Designing a minibinder for a bacterial UspA domain

A phenylalanine stands out from one helix of the target, a bacterial UspA domain-containing protein, with a methionine one turn away. Beside this hydrophobic patch, a loop leads into a second helix bearing lysines and a glutamate.

Target sequence: MGFPSNWLIATNGSKYASEAVKHAGLLSSLLNNKPTVTILVVADNKESEDTAKGIVEMAKFLFETNSGPEMDPELAVEIGEPGKTIIKTAEKLGCDQIFIGGADFKWDINDGKPGGISNYIIDKFNGVITVVK

Starting binder, 78 residues: RVYTEEEVIELAREAARRVDFHVKIDFRDGRVLLVKPNGEVVPFDAMEEGGPYFEFEIDENGNLDVVGPYDDEDEDDQ

Predicted starting complex, target first:
């Protein structure tokens, strides 16, 4: 596999997730061969879907302010459990790199450690994983 | 990337319109602005409405942090 060219950025709008979006945007600006980029927000349920749409739109805006005008990330909102949905989406889209924020996931915040979503993704994804803290 | 205050305000106006959310800007000098989806910019201390807003924050190095959305439902304790 060559350099990762199909990226998934998973965000929930938190500070660290937003840092991951900024980082991916900046990284893409340094590449001559631009990756395909999808920004994903996982909503807990249908009632939070409108909020999730806002998060993914803001993430696109934030990505673009760091990537420059030639990038056009795809946007996805899915309903489900975050870790499983992120992996399922990455496999469906053929992503070879996932960007996630490190510490802000509520899934596993026992004793202040990073959330279980990050650990789940590391366990299940066979590709490049970028965790931004 | 470092932004001027004018750039941050214009980014916030553009973001609020595109995303259809309010955007709060928290400058380091203590000014706090609210940018509405219609492009209007007002002092944030006038808000009493719940309703989602994203927060734009400028750190001491001029970097833009974006967090949210927040919901003012916590203000139902009057």

The binder's first helix lies across target F61 and M58, while its fifth strand and the following loop run along the target from G13 to K22. All structures and outcomes here are computed, and none has been tested at the bench. Every mutation is in the binder, and each variant is compared with the reference, the best design up to that point.

1. Q: L11 and E14, on the first helix, both lean on target F61. What do L11K and E14T do together? A: Predicted binding is weaker. K11 still meets F61 and binder F56 now reaches it too, but T14 has no lasting contact. Shorter threonine and charged lysine may cover the ring less well, though their effects cannot be separated.

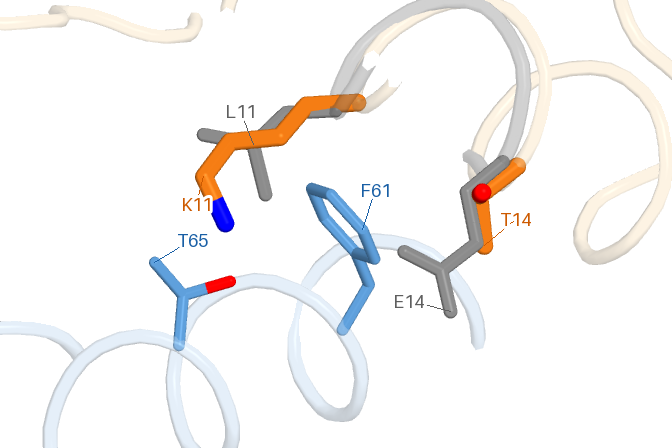
L11K and E14T near target F61 and T65, with old side chains gray, new ones orange and target residues blue. Throughout, dashed lines are the polar contacts of just the one model drawn; the text counts only contacts that most of the models share.

2. Q: Helix residue R18 lies against target F61 and forms a salt bridge with target E64, while strand residue L64 hydrogen-bonds through its backbone to target K22. How do R18F and L64I fare? A: The variant scores far below the reference, and its placement on the target becomes uncertain. Phenylalanine cannot make the salt bridge, a plausible cost, but the branching of isoleucine might also disturb the strand.

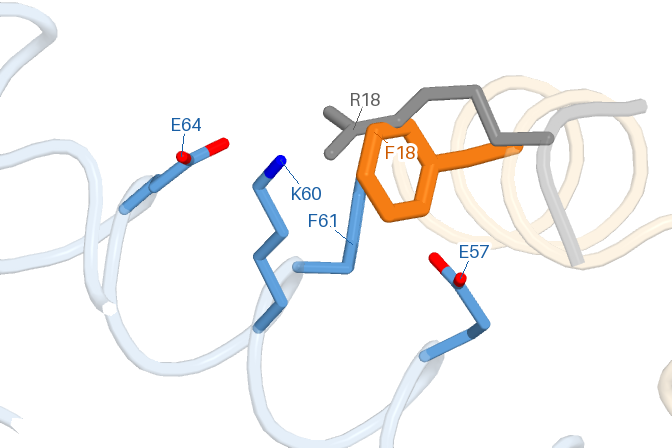
R18F with target E57, K60, F61 and E64.

3. Q: V67, on the fifth strand, touches target S14 and K15. What does the extra carbon of V67I do? A: It is predicted to be neutral, and the reference stays. I67 keeps the contact with K15 but not S14, suggesting some freedom in side-chain size here.

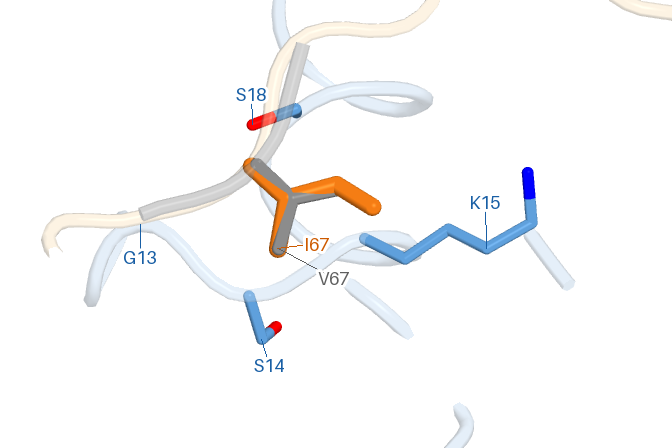
V67I with target G13, S14, K15 and S18.

4. Q: F56, on the fourth strand, rests on target M58. What follows from adding a hydroxyl with F56Y? A: Predicted binding is much weaker, with no reliable bound arrangement. The ring probably occupies a snug, nonpolar space where a hydroxyl finds neither room nor a partner.

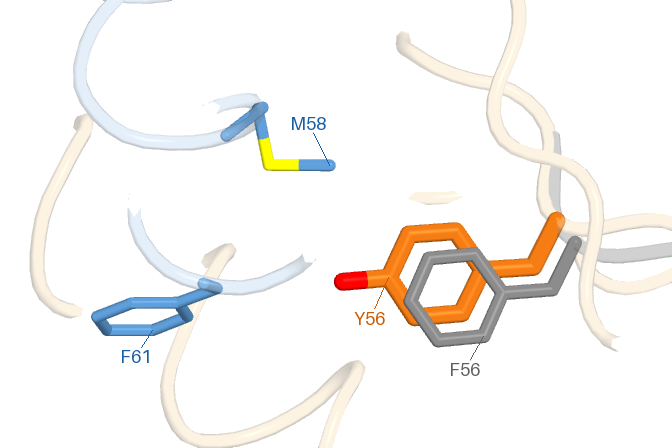
F56Y with target M58 and F61.

5. Q: L11 contacts target F61, and V19, further along the helix, contacts target E57 and M58. What if both grow, through L11F and V19L? A: The pair is predicted to be strongly deleterious, and the binder has no well-defined position. Added bulk may hold the two helices apart, although either mutation could be responsible.

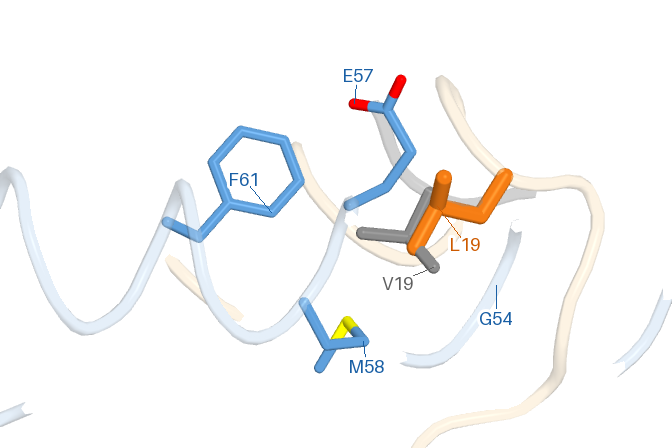
V19L with target G54, E57, M58 and F61.

6. Q: R1, at the binder's tip, has no regular target contact. Strand residue V66 touches target M58 and L62, and its backbone hydrogen-bonds to target S18. What comes of R1Y with V66R? A: Predicted binding is far weaker, and the docking is unresolved. V66R is the likelier cause, since it brings a long, charged side chain into a hydrophobic spot, but it is not tested alone.

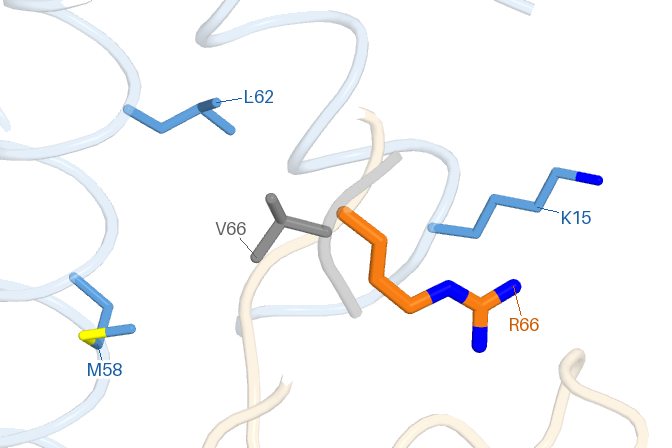
V66R with target K15, M58 and L62.

7. Q: D65, on the fifth strand, forms salt bridges with target K15 and K22 but also sits near the like charge of target E19. How does D65E compare? A: It scores above the reference and is carried forward. E65 lies along K15 and keeps that salt bridge, while both the K22 pairing and the close approach to E19 disappear. The longer side chain may let the carboxylate escape repulsion, which would be worth more than the lost bridge.

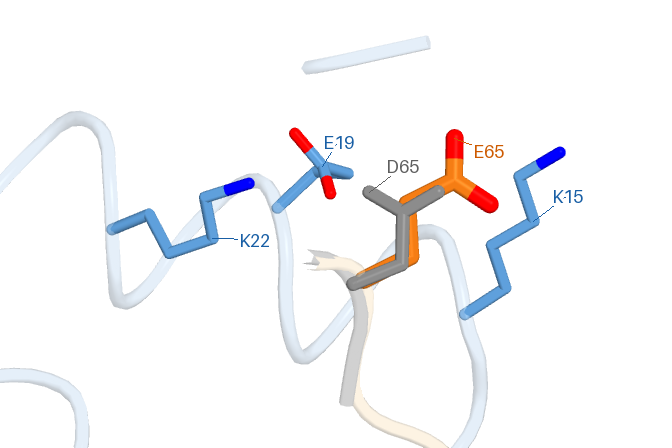
D65E with target K15, E19 and K22.

8. Q: V67 touches target S14 and K15, whereas D77, in the binder's second helix, makes no sustained target contact. What is the effect of V67A with D77L? A: Predicted binding is stronger, and both mutations join the reference. A67 retains the K15 contact, and L77 stays off the interface. The contacts do not explain the gain. Alanine might ease the strand's fit, or removing a charge from the acidic tail might help indirectly.

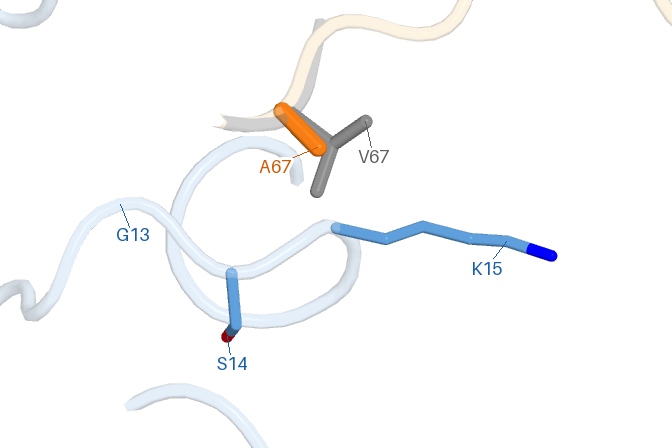
V67A with target G13, S14 and K15.

9. Q: F54, on the fourth strand, covers target G54, I55 and M58, and V66 meets target M58 and L62 while its backbone bonds to S18. Where do F54D and V66W lead? A: They land far below the reference, without a dependable model of the complex. Aspartate puts a charge against a nonpolar surface, and tryptophan may overfill valine's space. Either could be enough.

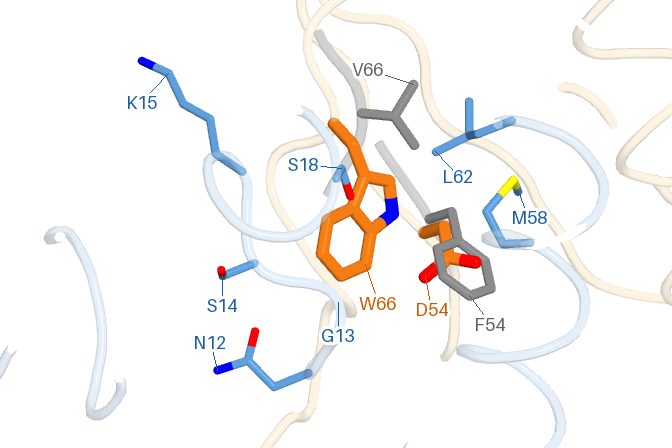
V66W and F54D laid onto the reference pose, with target residues including S18, M58 and L62.

10. Q: F56 sits against target M58. What happens with F56L, which stays hydrophobic but gives up the ring? A: The mutation is predicted to be highly deleterious. L56 makes no persistent contact with the target. Taken with the tyrosine result, this suggests that the position needs phenylalanine's reach and shape as well as its nonpolar character.

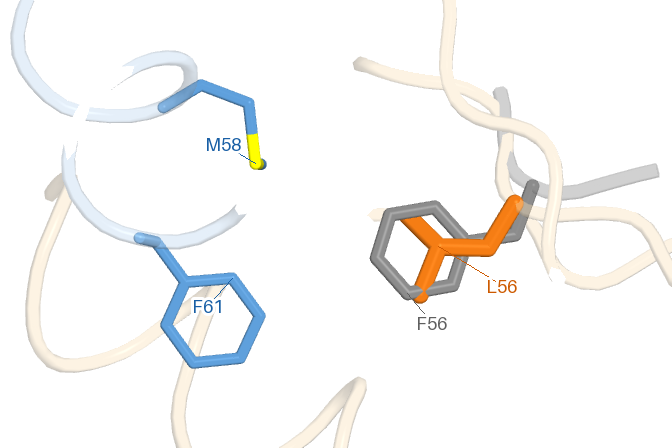
F56L with target M58 and F61.

11. Q: A15 faces target M58 and F61 from the first helix, and the backbone of L64 bonds to target K22. What do the aromatic replacements A15F and L64Y bring? A: Predicted binding is much weaker, and no clear binding mode emerges. A ring probably cannot fit where alanine's methyl already meets the target, though Y64 may contribute too.

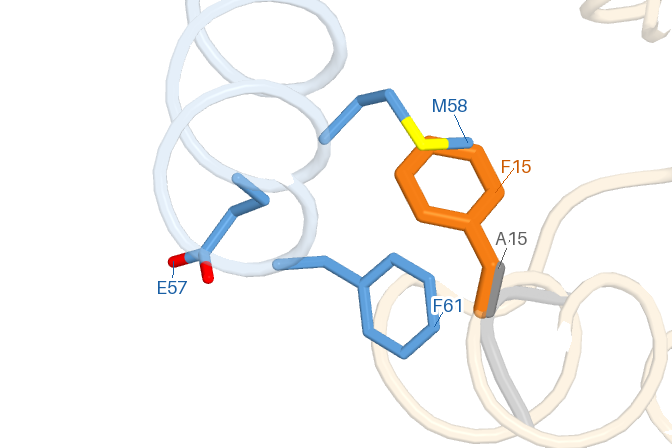
A15F laid onto the reference pose, with target E57, M58 and F61.

12. Q: E14 touches target F61, and G68, just past the fifth strand, makes a backbone-to-backbone hydrogen bond with target G13. How does E14A with G68L turn out? A: It scores well below the reference, a large drop that leaves the binder's position in doubt. Glycine permits close approaches and backbone angles that leucine may not, while alanine offers less cover for F61. The loss could come from both.

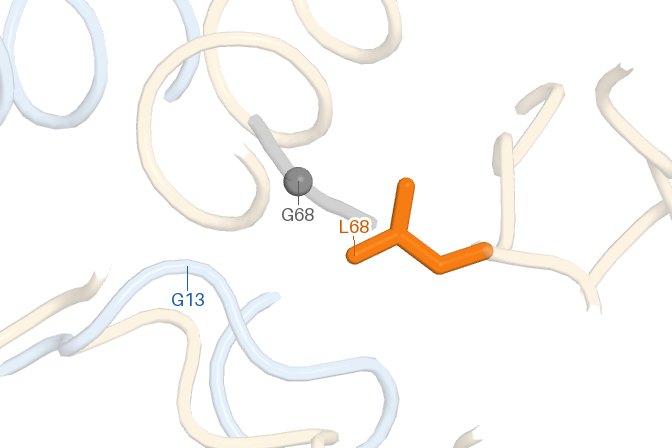
G68L laid onto the reference pose, with target G13.

13. Q: The methyl of A15 meets target M58 and F61. What does A15D do on its own? A: It is predicted to be severely deleterious, and the complex cannot be placed with certainty. Aspartate is both larger and charged, so crowding and the cost of burying a carboxylate are likely explanations.

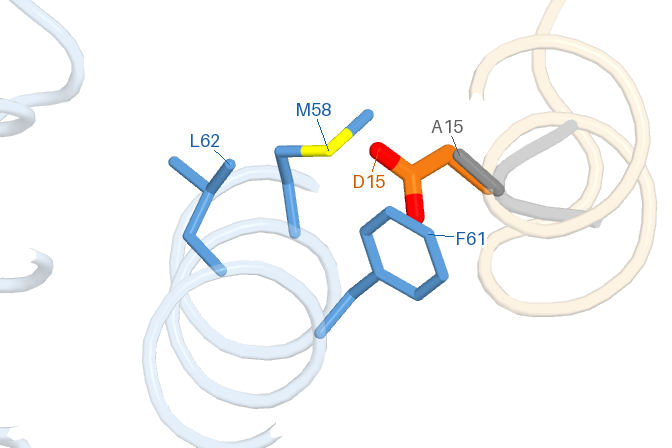
A15D laid onto the reference pose, with target M58, F61 and L62.

14. Q: R18 contacts target F61 and pairs with target E64, while F56 contacts target M58. What about R18P together with F56Q? A: Predicted binding is far weaker, with no trustworthy arrangement of the partners. Proline removes the salt bridge and tends to disrupt helices, and glutamine replaces a nonpolar ring with a polar amide. Their shares are unknown.

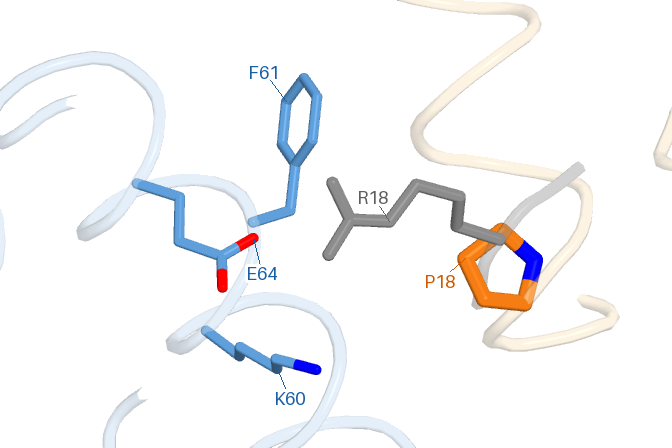
R18P with target K60, F61 and E64.

15. Q: F21, in the loop after the first helix, lies over target G54, and F56 lies over target M58. What results from F21N with F56Y? A: The variant falls far below the reference and lacks a settled binding position. F56Y alone has a similar effect in the starting design, so this says little about F21N.

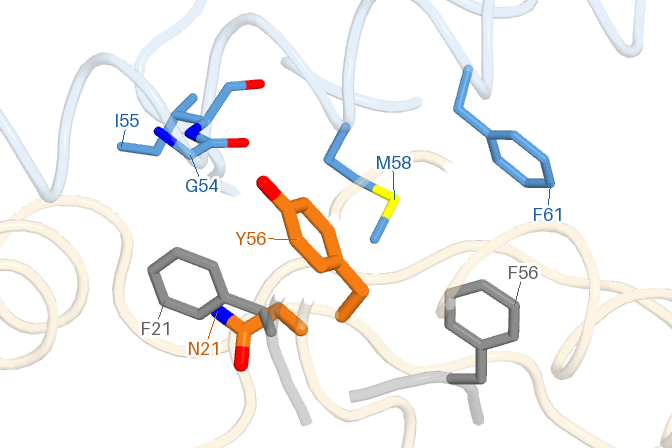
F56Y and F21N laid onto the reference pose, with target G54, I55, M58 and F61.

16. Q: A15 contacts target M58 and F61, and in the current reference V19 contacts target G54, E57 and M58. What if both shrink, through A15G and V19S? A: The pair is predicted to be beneficial and enters the reference. G15 only grazes M58 and F61, while S19 keeps G54 and M58 but leaves E57. Binder F21 now reaches target T51, R18 comes near the like charge of target K60, and E65 no longer lies along target K15, though their salt bridge remains. Smaller side chains may let the helix settle more comfortably, consistent with the losses in variants carrying larger ones here. Neither mutation can be credited alone.

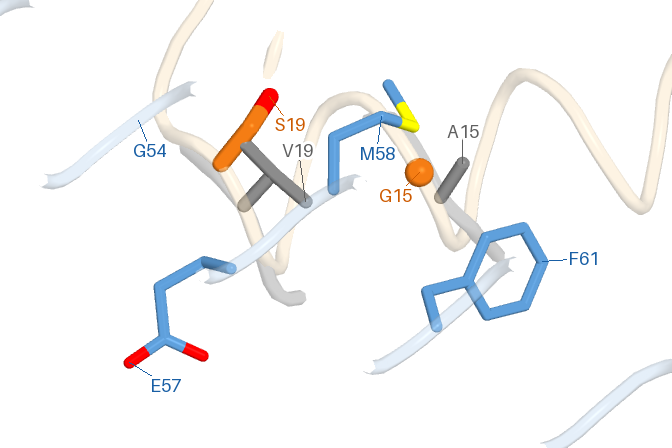
V19S and A15G with target G54, E57, M58 and F61.

17. Q: E14 rests against target F61, and F56 against target M58. How do E14V and F56V perform? A: Predicted binding is much weaker, and the reference is unchanged. V14 still touches F61, but V56 loses regular contact with the target. As with leucine, the missing ring at position 56 is the probable cause, though E14V is not cleared.

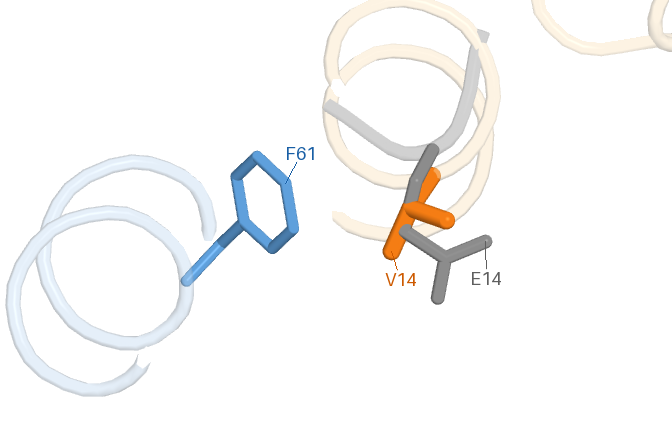
E14V with target F61.

The best design is variant 16, carrying A15G, V19S, D65E, V67A and D77L. It scores far above the starting binder, and its interface is predicted with confidence.

Final sequence: RVYTEEEVIELAREGARRSDFHVKIDFRDGRVLLVKPNGEVVPFDAMEEGGPYFEFEIDENGNLEVAGPYDDEDEDLQ

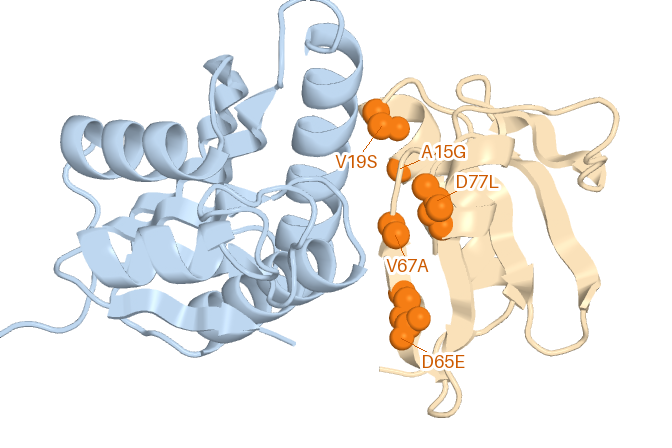
The final complex, with the target pale blue, the binder pale orange and side chains that differ from the start as orange spheres.

What does this target want? The predictions favor close, nonpolar cover for target M58 and its neighbors, supplied by binder F54, F56 and V66. Phenylalanine at 56 has the clearest support, since tyrosine and leucine each cause a large loss alone. Around target F61, they favor keeping binder L11, E14 and R18, with R18 also pairing with target E64, although these positions are only tested in combinations. Binder positions 15 and 19 do best small, as glycine and serine together.

Along the other edge, the favored design keeps backbone hydrogen bonds from binder L64, V66 and G68 to target K22, S18 and G13, while binder F21 and P69 meet target T51. Glutamate at binder position 65 pairs with target K15 and stays clear of target E19, and alanine suffices at 67. The predictions argue against replacing F56, putting charge into the hydrophobic patch, or adding bulk at binder positions 15, 19, 66 and 68, with the caution that much of this evidence comes from paired mutations.